User: A tyrosine on a helix marks the site of interest on the Tim44-like domain-containing protein from Actinoplanes. The binder is a nanobody of 116 residues.

Target: MLVSLYDDATEIKRTDPNIVLVEFLGAYLTDRDDQEAELYSCKAGVEFSQLREFRDEVKRVEVNYSVGIVVAWKNLSIQVLGNRATARVDIVRTISGGGEETFDPWKFEMSDEDGWRVCSADPA

Starting nanobody: EVQLVESGGGLVQPGRSLTLSCAASGFPLSYATLGWYRQAPGKQRELVAAIFDKLHFYADSVKGRFTISRDNAKNSIYLQMNSLRPEDTALYYCAALLFGEGDRYWGQGTQVTVSS

A model of the two together, with the target as the first chain:
């Protein structure tokens, strides 16, 4: 059997910070799955408290008003410096079936720790 | 103490307009998601309109006729009701969900009656 050294069946590939950030955003904001999101997170020193509060508030509004809120993102931009990267992205909220969107700018800090990972998220 | 006090209800003829007001105290409106509900006799309370940050929600039965708004400086929420119908007859409640909280605060309601 021929097995590539980088094709471990259990290993998530983290070579492109753009892909890692998109996977993190999908897990954290769309799926709201902390275990899935942890796969793309820094091994230590993570700071997601403000992003968690954002996600929790979306859920509270959905529950209390019985509305759906779709969370997406636009205008992703990543600036890499060595083994660190800073990403800027607009997190977008839309009420299901509505036409209005909000654009909330966020800043993400990333680190290459044997592959790219998301370490922190703060409003920009 | 959080308080919500509705006003502006009354008896109006079909096709006319009415503006409801809700005076809020004990919290800044900027920290809350705001809504108007209504309850007709024998029916469950239903959401009519809500404002969450810049997003607006309207029940299908009132879209294009009702507008929710707020004035943060006056700490007041409004419901502009145009082209009123007899089916809009209900007790109207203002509601607020403060950031981080798990349940809403309610006013005591203001009656709107649409009748010939």
């Amino acid at each position: 059997m021929l097995v590539s050294l980088y094709d471990d069946a259990t290993e998530i590939k983290r070579t492109d910070p753009n892909i890692v950030l998109v996977e993190f955003l999908g897990a954290y904001l769309t799926d709201r799955d902390d275990q899935e999101a942890e796969l793309y997170s820094c091994k230590a020193g993570v700071e997601f408290s403000q992003l968690r509060e954002f996600r929790d508030e979306v859920k509270r509004v959905e529950v209390n008003y019985s509305v759906g809120i779709v969370v997406a993102w636009k205008n992703l931009s990543i600036q890499v410096l060595g083994n660190r990267a800073t990403a800027r992205v607009d997190i977008v909220r839309t009420i299901s079936g509505g036409g209005e969107e909000t654009f909330d700018p966020w800043k993400f800090e990333m680190s290459d720790e044997d592959g790219w990972r998301v370490c922190s998220a703060d409003p920009a | 103490e959080v308080q919500l006090v509705e006003s502006g209800g009354g008896l109006v003829q079909p096709g006319r307009s009415l503006t409801l007001s809700c005076a809020a105290s004990g919290f800044p409106l900027s920290y809350a998601t705001l809504g108007w509900y209504r309850q007709a006799p024998g029916k469950q309370r239903e959401l009519v309109a809500a404002i969450f940050d810049k997003l607006h929600f309207y029940a299908d039965s009132v879209k294009g006729r009702f507008t929710i708004s707020r004035d943060n400086a006056k700490n007041s929420i409004y419901l502009q009701m145009n082209s009123l119908r007899p089916e809009d007859t209900a007790l109207y409640y203002c509601a607020a969900l403060l950031f981080g909280e798990g349940d809403r605060y309610w006013g005591q309601g203001t009656q709107v009656t649409v009748s010939s």

How should I read the comparisons?

Advisor: The structures and all effects on binding described here are computed by a predictive model, and none is measured at the bench. Each round mutates the incumbent, the best design so far, and is judged against it. Numbering is sequential along each chain and follows no antibody scheme.

User: Round one is Leu55Ser, in the nanobody's CDR2. What does the leucine touch, and what happens?

Advisor: The starting nanobody has no reliable placement on the target, so none of its residues has contacts to trust. Predicted affinity falls. Serine gives up hydrophobic bulk, but the variant's placement is also uncertain, leaving the cause open.

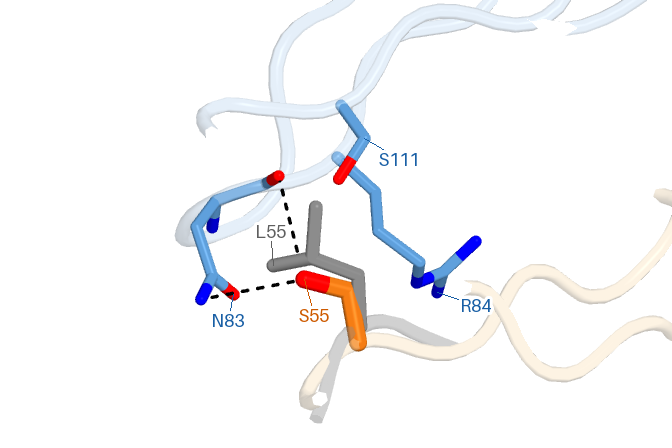
Leu55Ser, with the old binder laid onto the new pose, shows the old side chain in gray, the new in orange, and target Asn83, Arg84 and Ser111 in blue. Throughout, dashed lines are the polar contacts of just the one model drawn; the discussion ignores those that don't recur across predictions.

User: What about Ala96Phe/Phe99Lys in CDR3?

Advisor: The pair lowers predicted affinity. It adds an aromatic ring at one position and trades a ring for a positive charge at the other. No dependable pose results, and the two effects cannot be separated.

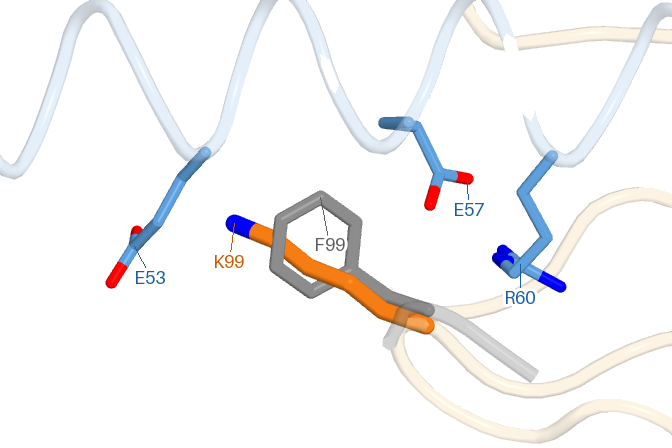
Phe99Lys is shown with target Glu53, Glu57 and Arg60.

User: And Phe52Met/Gly100Leu, across CDR2 and CDR3?

Advisor: Predicted affinity falls here too, with the pose still unresolved. Losing either the flat ring or glycine's backbone freedom could be responsible.

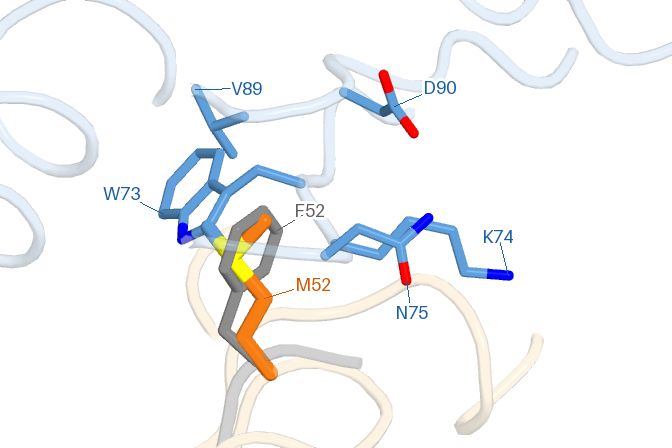
Phe52Met, with the old binder laid onto the new pose, appears with target Trp73, Lys74, Asn75, Val89 and Asp90.

User: What does Glu101Trp do in CDR3?

Advisor: Replacing the acid with a large aromatic brings a fall in predicted affinity. There are no trustworthy contacts to explain it.

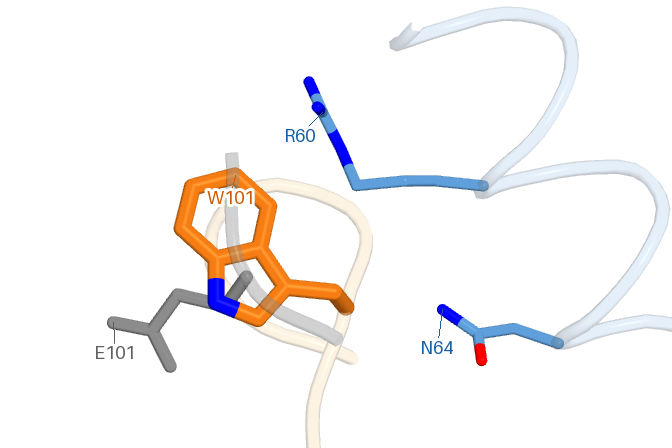
Glu101Trp is drawn with target Arg60 and Asn64.

User: And reversing the charge there, with Glu101Arg?

Advisor: Again predicted affinity falls, without a settled pose. Tryptophan and arginine both add bulk and remove a negative charge, so these rounds cannot tell which matters.

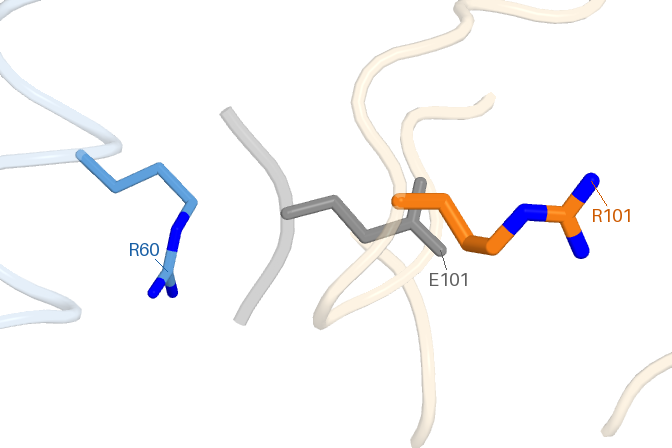
Glu101Arg appears with target Arg60.

User: How does His56Asn fare in CDR2?

Advisor: Its predicted affinity falls below the incumbent's. Asparagine can still form hydrogen bonds but is shorter and lacks the ring, a possible cause that the uncertain placement cannot confirm.

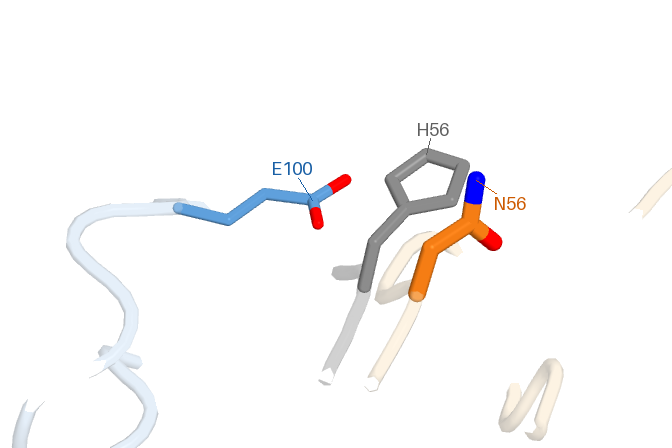
His56Asn is shown with target Glu100.

User: What about Leu55Ile, which moves the side chain's branch point?

Advisor: Predicted affinity falls, and the pose stays doubtful. Since serine and isoleucine both trail leucine, this position may depend on shape as well as hydrophobicity.

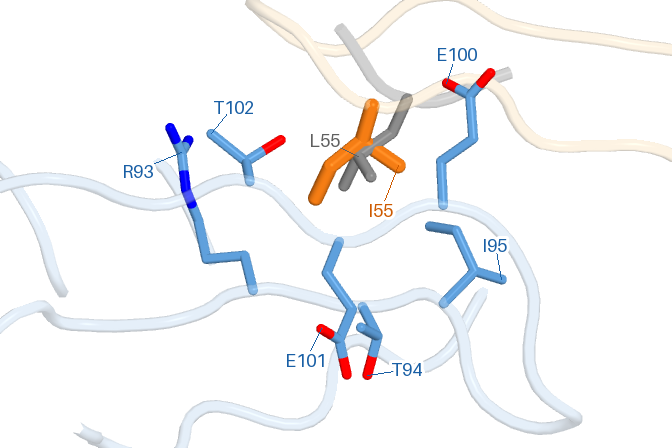
Leu55Ile is drawn with target Arg93, Thr94, Ile95, Glu100, Glu101 and Thr102.

User: And Thr33Met/Lys54Tyr, in CDR1 and CDR2?

Advisor: Together they lower predicted affinity. A small polar residue becomes a longer hydrophobic one and a positive charge gives way to a ring, but with no credible pose neither can be singled out. The starting design remains the incumbent.

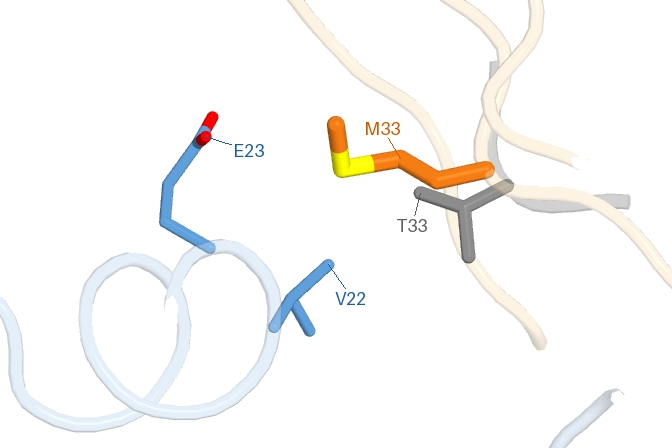
Thr33Met, with the old binder laid onto the new pose, appears with target Val22 and Glu23.

User: What happens with Gly102Asp in CDR3?

Advisor: The glycine has no assignable contacts. Predicted affinity rises, and this variant becomes the incumbent. The nanobody now adopts a well-defined pose, in which the backbone of its Asp102 hydrogen-bonds to target Asn64. Because that bond uses the backbone, the gain may come from aspartate restricting a loop that glycine leaves flexible.

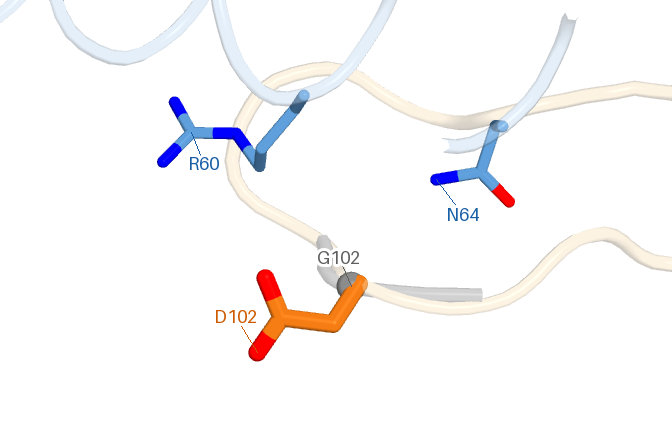
Gly102Asp is shown with target Arg60 and Asn64.

User: On that background, what about Leu55His/Phe99Asn?

Advisor: The binder's Leu55 nestles among target Arg93, Thr94, Ile95, Glu100, Glu101 and Thr102, while its Phe99 rests against Glu53 and Glu57 on the target's helix. Predicted affinity falls sharply, and the defined pose is lost. Even charged residues offer carbon-rich stems to pack against, and the more polar replacements probably cover these less well. Either mutation could dominate.

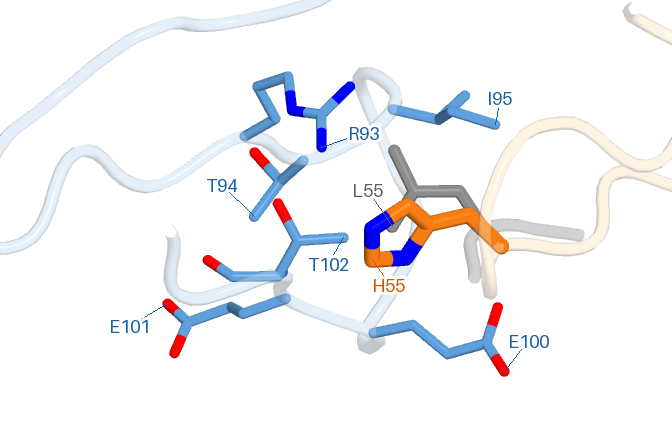
Leu55His, with the variant laid onto the earlier design's pose, appears with target Arg93, Thr94, Ile95, Glu100, Glu101 and Thr102.

User: What does Glu101His do in the nanobody?

Advisor: The binder's Glu101 only grazes target Arg60. Predicted affinity is essentially unchanged, so the incumbent stays. Histidine makes the same glancing contact, suggesting that the negative charge is dispensable. The earlier tryptophan and arginine may simply be too large, although they sit in a different background.

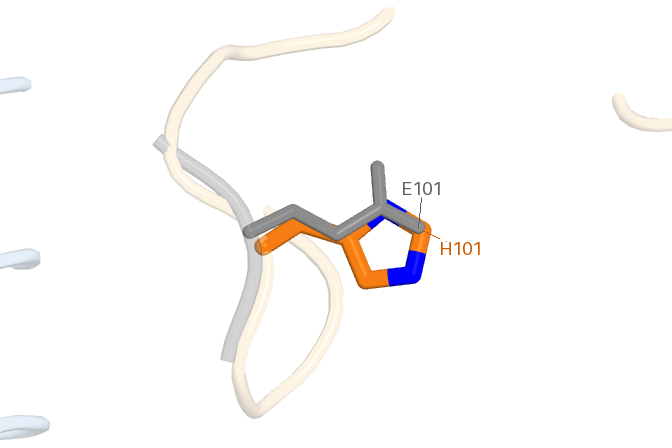
Glu101His is shown with no target residue close enough to draw.

User: And Phe52Tyr in CDR2?

Advisor: The phenylalanine lies against target Val61, Ile69 and Arg93, spanning helix and strands. Predicted affinity rises greatly, and the mutation joins Gly102Asp in the incumbent. Tyrosine keeps that packing and adds a hydrogen bond to target Arg93. The likely reason is a match to a mixed surface, with the ring covering the hydrophobic part and the hydroxyl meeting the arginine.

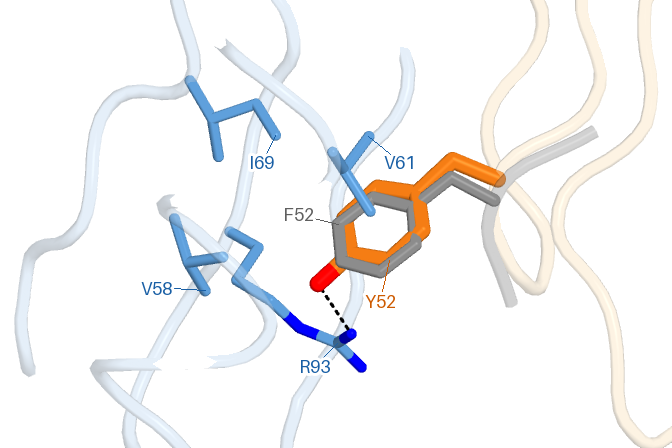
Phe52Tyr is drawn with target Val58, Val61, Ile69 and Arg93.

User: How about Gly35Gln in CDR1?

Advisor: The glycine just brushes target Tyr65, the helix tyrosine you mention. There is a large fall in predicted affinity, and the nanobody can no longer be placed reliably. Glycine probably leaves room for the tyrosine or for neighboring binder residues, which glutamine would crowd. A light contact does not always mean spare space.

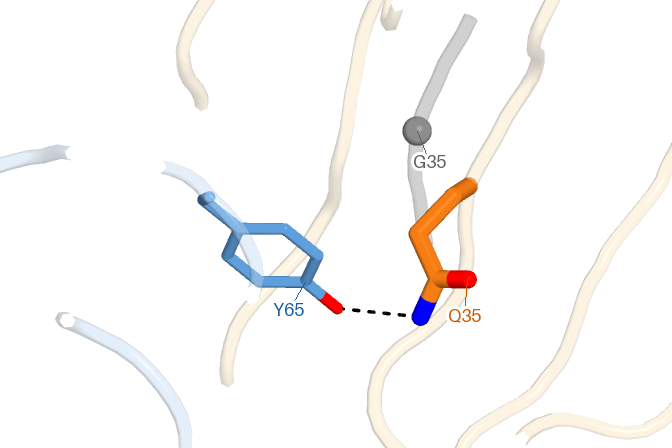
Gly35Gln appears with target Tyr65.

User: What comes of Leu98Thr in CDR3?

Advisor: The leucine makes only marginal contact with target Glu57. Predicted affinity falls. Threonine touches the same residue just as lightly, so the contacts do not explain the result; an effect on the loop's own shape is possible.

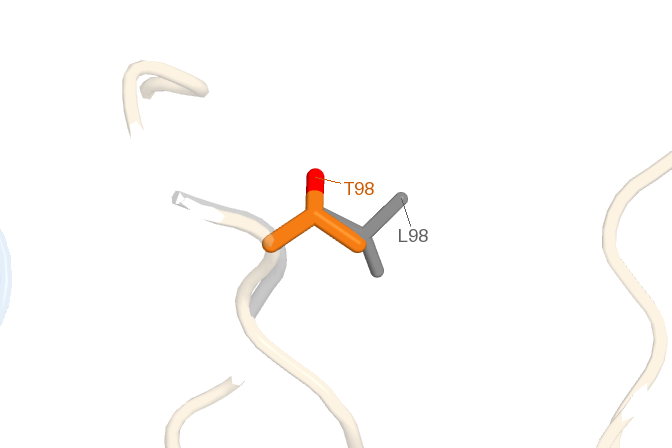
Leu98Thr is shown without target residues, as none lies near enough.

User: And Tyr31Thr/Ala50Thr?

Advisor: Tyr31, in CDR1, has no consistent contact with the target, while Ala50, in CDR2, sits against target Tyr65. Predicted affinity rises, and both mutations pass into the incumbent. Thr31 likewise has no regular partner, and Thr50 still meets the tyrosine. The larger threonine might fit that ring more snugly, but neither mutation is tested alone, so the credit belongs to the pair.

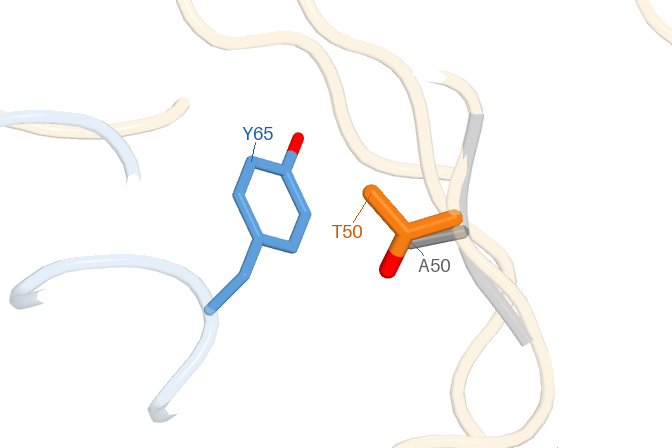
Ala50Thr is drawn with target Tyr65.

User: What about Phe57Ile in CDR2?

Advisor: The ring covers target Val67 and Ile95. With isoleucine, predicted affinity falls. The same partners remain in contact, which suggests that the smaller, branched side chain covers this hydrophobic patch less fully.

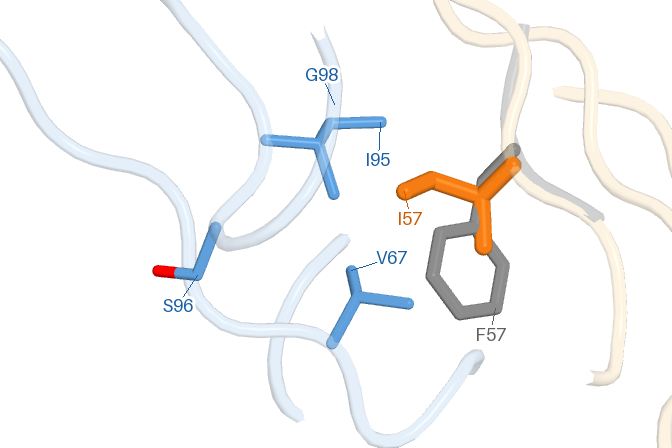
Phe57Ile appears with target Val67, Ile95, Ser96 and Gly98.

User: And Leu55Gly/Phe57Gln?

Advisor: The binder's Leu55 lies across target Arg93 to Ile95 and Glu100 to Thr102, and its Phe57 meets target Val67 and Ile95. Predicted affinity falls steeply, and no convincing pose survives. Removing one side chain and making the other polar probably dismantles the packing around target Ile95. That agrees with the single mutations at both positions, though each one's share here is unknown.

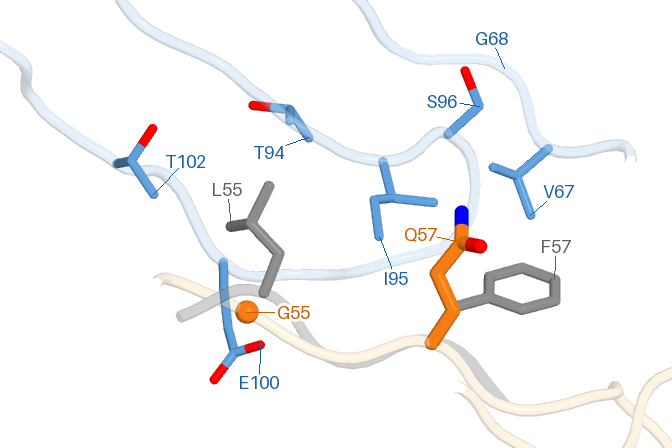
Leu55Gly/Phe57Gln, with the variant laid onto the earlier design's pose, is shown with target residues including Val67, Thr94, Ile95, Glu100 and Thr102.

User: Which design ranks highest overall?

Advisor: The incumbent carrying Tyr31Thr/Ala50Thr/Phe52Tyr/Gly102Asp. Its predicted affinity is far above that of the start, and its interface is modelled with confidence.

Its sequence: EVQLVESGGGLVQPGRSLTLSCAASGFPLSTATLGWYRQAPGKQRELVATIYDKLHFYADSVKGRFTISRDNAKNSIYLQMNSLRPEDTALYYCAALLFGEDDRYWGQGTQVTVSS

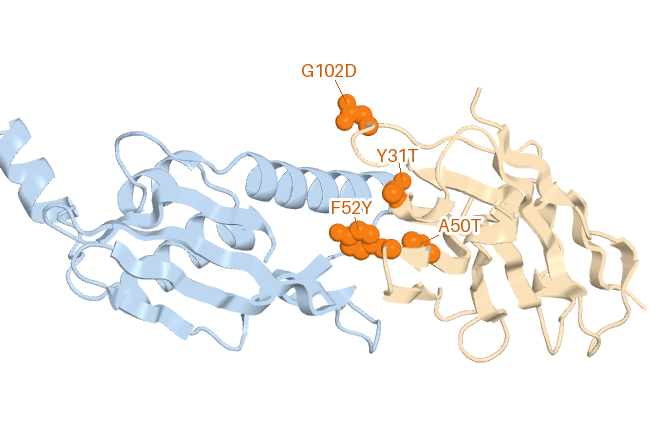
The whole complex shows the target in pale blue and the binder in pale orange, with side chains that differ from the start as orange spheres.

User: So what does this target want from a binder?

Advisor: The predictions favor a close fit around target Tyr65, supplied by the binder's Thr33, Tyr37, Leu47, Thr50, Leu97 and Arg104, with Gly35 apparently leaving room. Next door, target Asn64 takes hydrogen bonds from the binder's Tyr37, Arg104 and the backbone of Asp102, where aspartate is favored over glycine. Farther along the helix, target Glu57 meets the ring of binder Phe99 and the backbone of Gly100. Many of these positions are never varied alone, so their roles rest on the modelled structure.

Toward the target's strands and loops, CDR2 carries the interface. The predictions favor tyrosine at binder position 52, combining packing with a hydrogen bond to target Arg93, which also forms a salt bridge with binder Asp53. They favor leucine at 55 against the strands, histidine at 56 to pack and hydrogen-bond with target Glu100, and phenylalanine at 57 over target Val67 and Ile95.

In the binder, they disfavor a long side chain at 35, tryptophan or arginine at 101, threonine in place of Leu98, and small or polar replacements at 55 and 57. Hydrophobicity alone seems insufficient at those two positions, since even isoleucine lowers predicted affinity at each.